Interviewer: The surface this antibody Fv covers is a patch of loops and neighbouring helices on an FMN-binding domain-containing protein from Eubacteriales.

The target sequence is: MSVCLLVALTACGGTSQSKLQDGTYEGQSTPDSRGGYGIVKIEVKDGKIESAEFLQYNADGSLKDESYGKDSGEENYKKAQAALEASKQYAEKLVETQDVEKVDSITGATSSWKAFQEAAKDALAKAKGGK

The starting Fv is: VH: EVQLVQSGAEVKKPGESLKISCKGSGYSFTNLIIGWVRQMPGKGLEWMGYIHFRLNFARYSEKFKVQVTISADKSISTAYLQWSSLKASDTAMYYCARMTSGYSNDPYLDVWGQGTLVTVSS VL: DIVMTQTPLSLSVTPGQPASISCRSSQSSDDDDDPLVAHWYLQKPGQSPQLLIYETSNRFSGVPDRFSGSGSGTDFTLKISRVEAEDVGVYYCMQIYSDSTTFGQGTKVEIK

Structure prediction before any mutation:
Amino acid sequence: MSVCLLVALTACGGTSQSKLQDGTYEGQSTPDSRGGYGIVKIEVKDGKIESAEFLQYNADGSLKDESYGKDSGEENYKKAQAALEASKQYAEKLVETQDVEKVDSITGATSSWKAFQEAAKDALAKAKGGK
Amino acid sequence: EVQLVQSGAEVKKPGESLKISCKGSGYSFTNLIIGWVRQMPGKGLEWMGYIHFRLNFARYSEKFKVQVTISADKSISTAYLQWSSLKASDTAMYYCARMTSGYSNDPYLDVWGQGTLVTVSS
Amino acid sequence: DIVMTQTPLSLSVTPGQPASISCRSSQSSDDDDDPLVAHWYLQKPGQSPQLLIYETSNRFSGVPDRFSGSGSGTDFTLKISRVEAEDVGVYYCMQIYSDSTTFGQGTKVEIK
Repeated sequence: MSVCLLVALTACGGTSQSKLQDGTYEGQSTPDSRGGYGIVKIEVKDGKIESAEFLQYNADGSLKDESYGKDSGEENYKKAQAALEASKQYAEKLVETQDVEKVDSITGATSSWKAFQEAAKDALAKAKGGK
Repeated sequence: EVQLVQSGAEVKKPGESLKISCKGSGYSFTNLIIGWVRQMPGKGLEWMGYIHFRLNFARYSEKFKVQVTISADKSISTAYLQWSSLKASDTAMYYCARMTSGYSNDPYLDVWGQGTLVTVSS
Repeated sequence: DIVMTQTPLSLSVTPGQPASISCRSSQSSDDDDDPLVAHWYLQKPGQSPQLLIYETSNRFSGVPDRFSGSGSGTDFTLKISRVEAEDVGVYYCMQIYSDSTTFGQGTKVEIK
């Protein structure tokens, strides 16, 4: 938009600073077809994402941990655990890139990626002055 | 000893509204999820969607997304399936069922209601 | 959009003989963190569906051990080692995936 360009030219870089308010914020995804969901917690310091954590929950509200996929057979259990481990990278990538739109999906962790995207965007919306 | 008890059979005319219920008892979890399944006369089972009581979130299959409203009142452990304007093609048996996963990552329907027969005829 | 295709759609069995029902998912098994499994339900005449097998091979509580489930990739099988009169009804496989939830068409099992 032309108006945004004019504001940027007058701001000496100050208005292009952080859009994020310092603090801690928590976002949550909507449940998927299995009823599972994710929570992203972020800490913002000096207008930047200082740390992030991604937690995933089963339909019954229990945390997805080392028991996740245990009743699905050995091969599927290994896939579930590998996906859970891989999905930890999403929070790391968010801190590295400072931009949720630059956190790409990982093969074998696509459902986790969708939950991460929703939860991270929810947390970031709160950090941008959403109440 | 979880039980799901559904409201009684309904006979309606096209264009009328309807809300049927599914009341749970005996469960120990706060994270109740109730799914709805349609069975048209002489046909198979069709997934309609679910309601997550704690999150107050309804998820619909694409086929039913605009046809019905799924809701819940968690204070009385009751899920609802609702039509604003019934059609003759809504004539079917409607089941509710509890969605649960335990330690699995793929939930299943372990407790089923007795069904509510809805007949819509002109 | 998952399609679960059951074969056969109808099965007529002499009492005491085995029965096998197949279910195939249109969903690829390789790309998602949710493993492909199938659940199996039986709807006896005039009754609500009941869970038989969950997570491909686990018998639900109270289900006789003549029922077994197996699967690999997109292909799943329910076997009844010796069909009894009370096994008459329609058998459904079911799969939940990230974007959709689907029952198979059903397999009607009758006694010859």

How do they meet?

Designer: The heavy chain lies across the target loops around R34, A59 and Y68, while the light chain shares R34 and reaches the helix at S111. H: and L: mark the antibody chains, and target residues have no prefix. Numbering is sequential along each chain. All structures and outcomes are computed rather than measured, with each effect judged by comparing predicted interfaces.

Interviewer: What does L:D32Y do in CDR-L1, where the aspartate hydrogen-bonds to S111?

Designer: It is predicted to be neutral. Tyrosine rests against K79 and G108 and makes a backbone hydrogen bond with G108, perhaps offsetting the lost contacts.

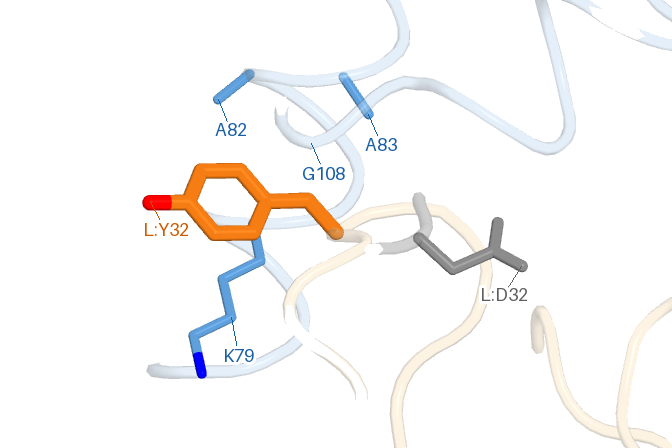
L:D32Y near K79 and G108, with the old binder overlaid on the new pose, the old side chain gray, the new orange and target residues blue. Dashes in these pictures mark polar contacts in a single prediction; the description keeps to bonds found in a majority of the models.

Interviewer: L:D34 forms a salt bridge with R34 and a hydrogen bond with Y68. What about L:D34Q?

Designer: The mutant ranks about the same. Glutamine hydrogen-bonds to R34, and removing a negative charge near the target's D32 may compensate for the salt bridge.

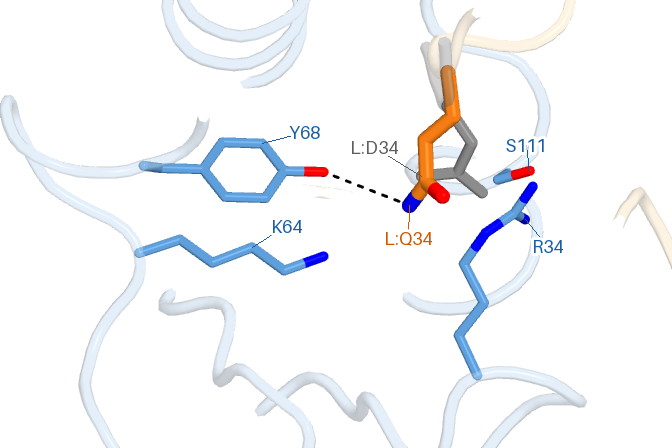
L:D34Q beside R34 and Y68.

Interviewer: And H:I33Q/L:I96P? H:I33 touches A59, while L:I96 lies against S33 and R34, its backbone bonding to R34.

Designer: The pair is predicted to impair binding severely. No reliable pose emerges, so contacts cannot explain the loss or assign it to either mutation.

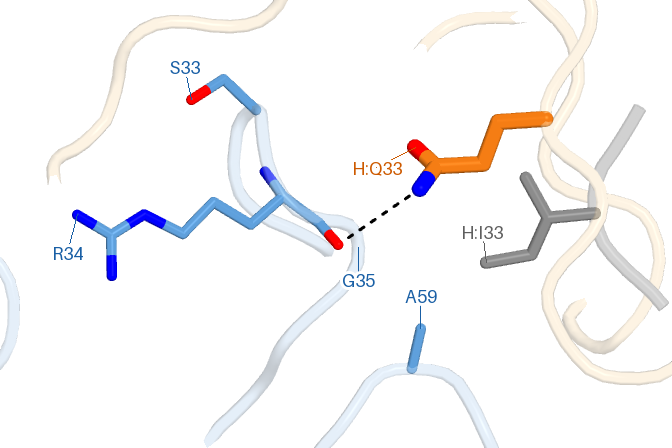
H:I33Q with G35 and A59.

Interviewer: H:R54 hydrogen-bonds to Y37, and H:P107 sits against R34. How does H:R54F/H:P107Y fare?

Designer: It ranks far lower. Phenylalanine finds no stable contact, and although tyrosine still meets R34, H:M99 no longer does. Crowding around R34 or the missing Y37 bond could be responsible.

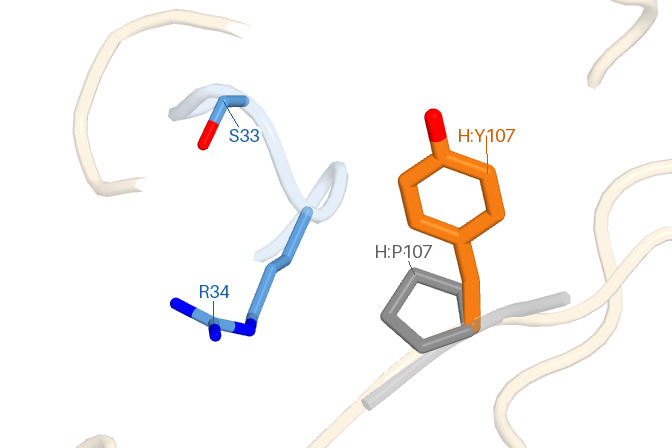
H:P107Y beside S33 and R34.

Interviewer: Consider H:Y50K/L:D33W. H:Y50 bonds to the D32 backbone and touches S33 and G35. L:D33 nestles against A83 and A109 and hydrogen-bonds to S111 and S112.

Designer: By the model, this mutant is much less likely to bind, and its pose is uncertain. Aspartate suits the exposed backbone amides at a helix's start, a role tryptophan probably cannot fill, but neither mutation is isolated.

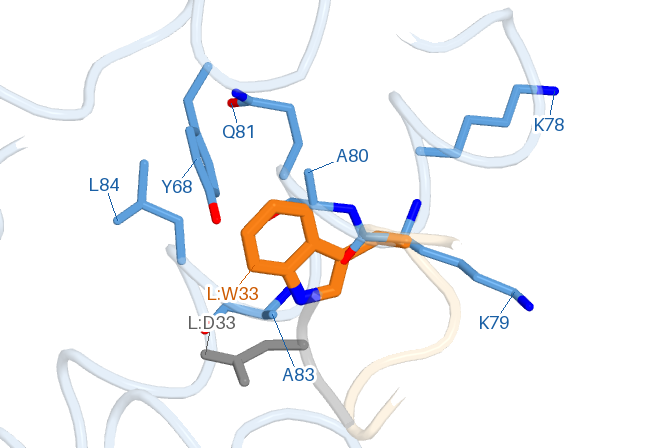
L:D33W overlaid on the earlier design's pose, near K79, A80 and A83.

Interviewer: What about H:N31R/H:R54I, replacing residues that bond to the D60 backbone and Y37, respectively?

Designer: Predicted binding is about unchanged. The new arginine only grazes D60, but isoleucine leans on it, and H:H52 gains contacts with P31 and G35. H:R54 therefore seems replaceable, at least in this pairing.

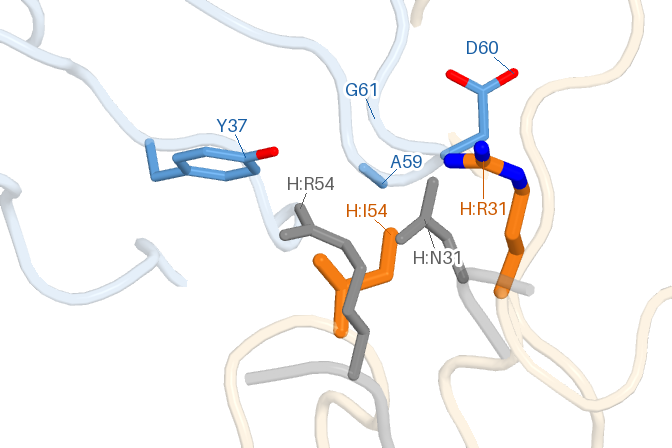
H:N31R/H:R54I around Y37 and D60.

Interviewer: L:I96T/L:S98D changes CDR-L3 residues whose backbones bond to R34 and S33. What happens?

Designer: It is predicted to bind far more weakly. With no dependable pose, the cause and each mutation's share remain unclear.

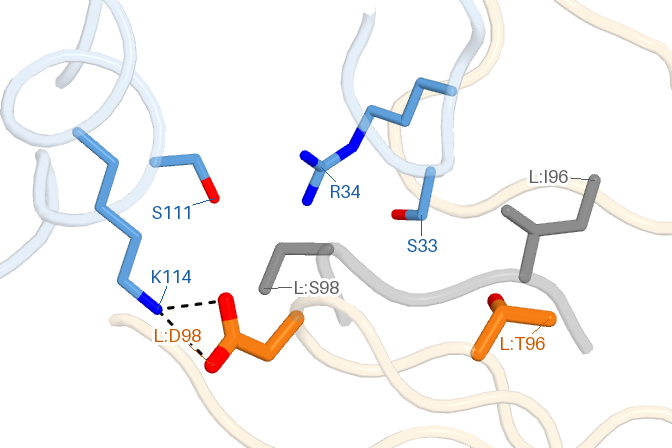
L:I96T/L:S98D with S33, R34 and K114.

Interviewer: And H:I33V/H:Y103N? The isoleucine contacts A59, and the CDR-H3 tyrosine brushes S67, K70 and D71.

Designer: Together they are predicted to be neutral. Valine keeps the A59 contact, and asparagine's backbone bonds to that of G69, K70 and D71, apparently for little net gain.

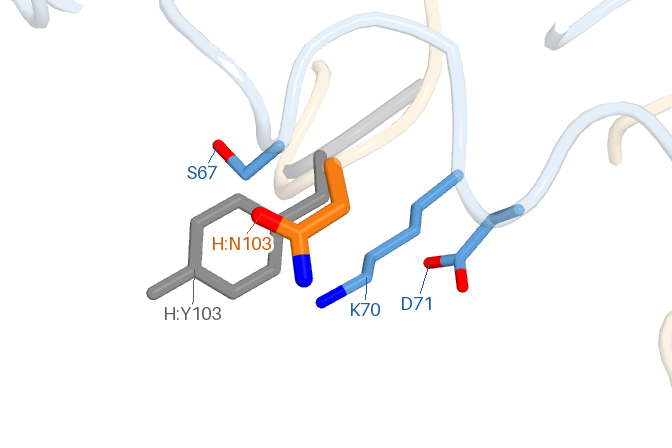
H:Y103N alongside S67, K70 and D71.

Interviewer: In CDR-H2, H:H52 hydrogen-bonds to the A59 backbone. What does H:H52N do?

Designer: It is predicted to improve binding and replaces the start as the running best. Asparagine keeps that bond and H:R54 now reaches the same backbone, although some contacts elsewhere disappear. The smaller side chain may let the loop settle better against A59.

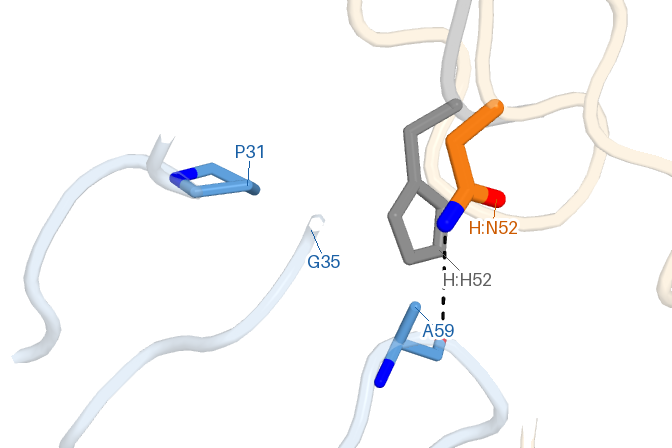
H:H52N among P31, G35 and A59.

Interviewer: In this design, L:D32 pairs with R34 and bonds to S111. What about L:D32N?

Designer: It ranks level with the running best. Those contacts give way to a backbone hydrogen bond to K79. As with tyrosine, the charge here appears dispensable.

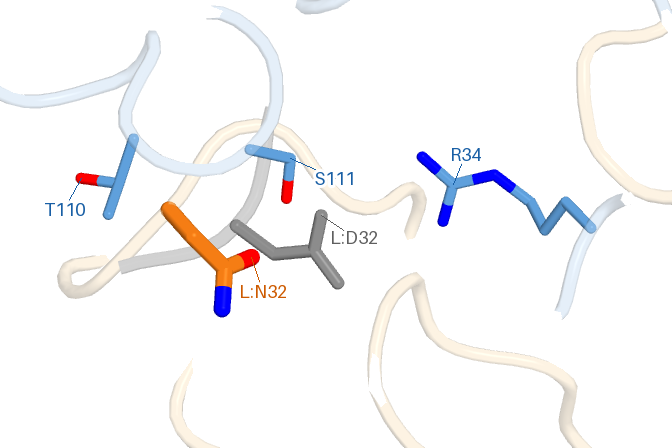
L:D32N near R34, T110 and S111.

Interviewer: What does H:I33L do to CDR-H1, where isoleucine meets A59?

Designer: It is predicted to be deleterious. Leucine still touches A59, while L:S98 loses bonds to S33 and S111 and other contacts form. Given the valine mutant, this site may prefer branching close to the backbone.

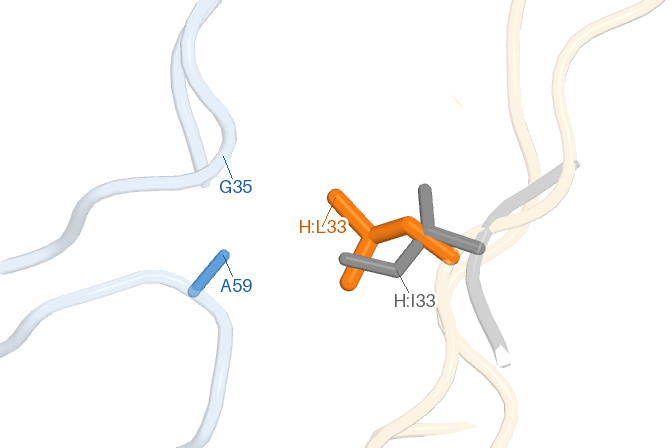
H:I33L next to G35 and A59.

Interviewer: And L:I96E, at the isoleucine lying against S33 and R34?

Designer: The mutant is predicted to bind more weakly. Glutamate adds a salt bridge to R34 and a hydrogen bond to S33, but L:S98 loses its bonds to S33 and S111. Drawing a charge out of water and disturbing the loop may cost more than the new bonds repay.

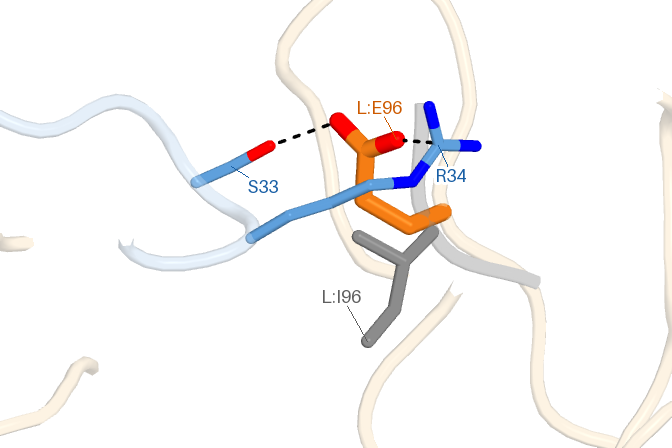
L:I96E beside S33 and R34.

Interviewer: H:N105 in CDR-H3 touches Y68 and G69 and hydrogen-bonds to S72. How does H:N105V compare?

Designer: It ranks higher and joins H:H52N in the running best. Valine rests on Y68 and S72, bonding to S72 through its backbone, while H:Y103 gains backbone bonds with G69, K70 and D71. A compact, branched residue probably helps align the two loops.

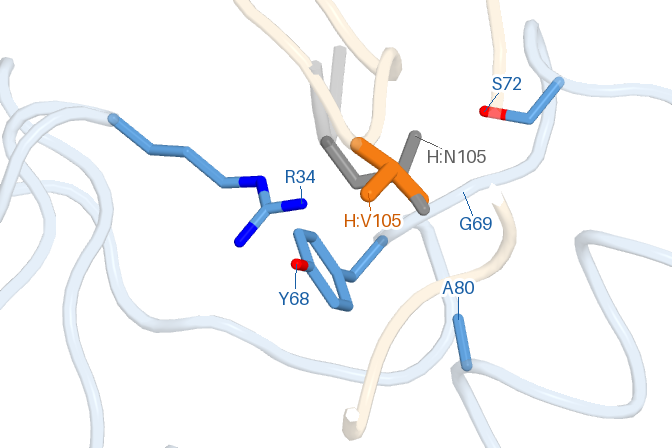
H:N105V with Y68, G69 and S72.

Interviewer: What about H:N52Y, replacing the asparagine bonded to the A59 backbone?

Designer: That is predicted to impair binding. Tyrosine keeps the bond and adds contact with P31 and Y37, though H:Y103 loses a bond to D71. The local contacts don't explain the drop, but with histidine also ranking below asparagine, a ring may be too bulky here.

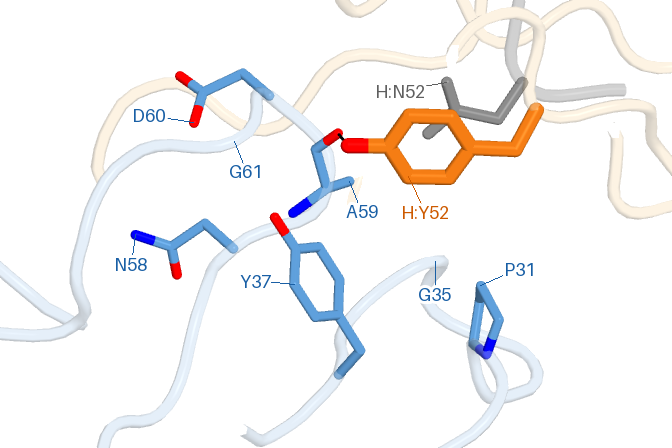
H:N52Y among P31, Y37 and A59.

Interviewer: L:S100 only skims S33. What does L:S100I do?

Designer: The ranking hardly moves. Isoleucine stays just as peripheral, which probably explains why.

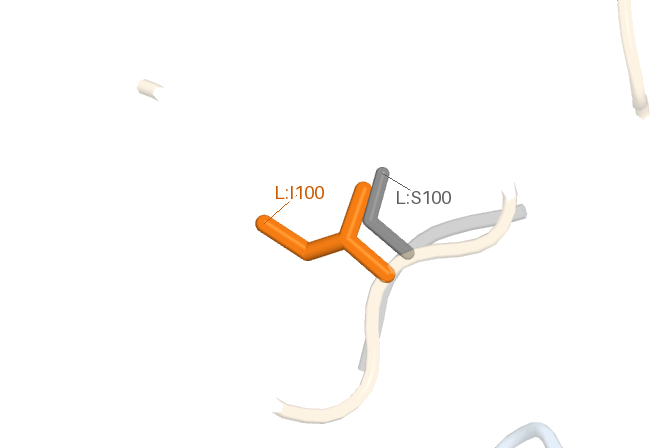
L:S100I, with no target residue near enough to draw.

Interviewer: H:Y103 now lies along S67, K70 and D71, with backbone bonds to G69 through D71. And H:Y103L?

Designer: It is predicted to be neutral. Leucine preserves the backbone pairing and touches K70 and D71. Together with the asparagine mutant, this suggests that the main chain matters more than the ring.

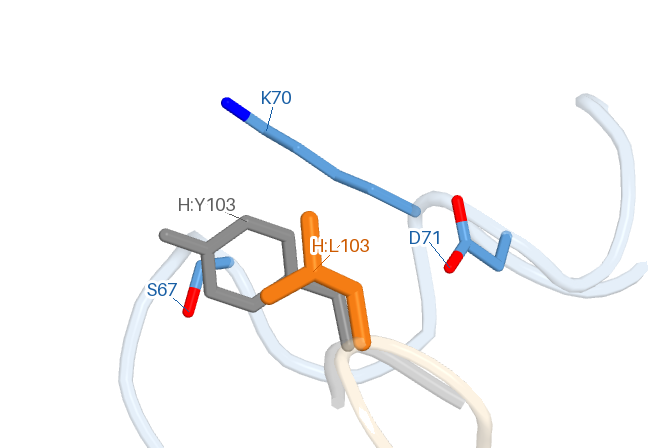
H:Y103L alongside S67, K70 and D71.

Interviewer: What about L:Y97S/L:D99L, where the tyrosine brushes R34 and the aspartate brushes S33?

Designer: This mutant is predicted to bind more tightly and becomes the running best. Both new residues make only glancing contact, but L:D31 gains a salt bridge with R34 and contact with S111, and L:D32 bonds to the T110 backbone. L:I96 and L:S98 give up some backbone bonding. The benefit may be indirect, through repositioning CDR-L1, and neither mutation can be credited alone.

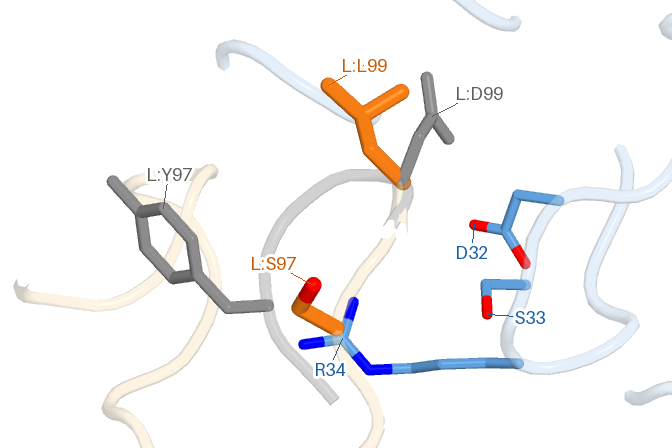
L:Y97S/L:D99L near the target's D32, S33 and R34.

Interviewer: Which design is best overall?

Designer: The one carrying H:H52N/H:N105V/L:Y97S/L:D99L, which ranks far higher than the start and has a confidently predicted interface.

Its sequence is: VH: EVQLVQSGAEVKKPGESLKISCKGSGYSFTNLIIGWVRQMPGKGLEWMGYINFRLNFARYSEKFKVQVTISADKSISTAYLQWSSLKASDTAMYYCARMTSGYSVDPYLDVWGQGTLVTVSS VL: DIVMTQTPLSLSVTPGQPASISCRSSQSSDDDDDPLVAHWYLQKPGQSPQLLIYETSNRFSGVPDRFSGSGSGTDFTLKISRVEAEDVGVYYCMQISSLSTTFGQGTKVEIK

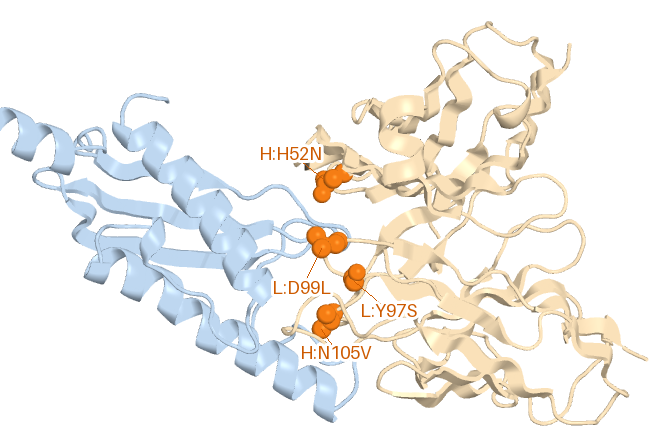
The final complex, with the target pale blue, the binder pale orange and side chains that differ from the start as orange spheres.

Interviewer: What does this target want from a binder?

Designer: The predictions favor surrounding R34 with acidic residues at H:D106, L:D31 and L:D34, and nonpolar ones at H:V105, H:P107 and L:I96. The best model also has L:D33 hydrogen-bonding to the helix start at T110 through S112, and H:Y50, H:F57 and H:R59 covering the loop from T30 to G35.

They favor a small polar residue at H:N52, branching near the backbone at H:I33, and a compact hydrophobic residue at H:V105, with the H:Y103 backbone paired along G69 through D71. L:S97 and L:L99 are favored as a pair. There is room for variation at L:D32, L:S100 and H:Y103, and L:D34 tolerates glutamine.

They argue against rings at H:N52, leucine at H:I33 and glutamate at L:I96, despite its extra salt bridge. Replacing H:Y50, H:P107 or L:D33 also looks risky, although that evidence comes only from paired mutations.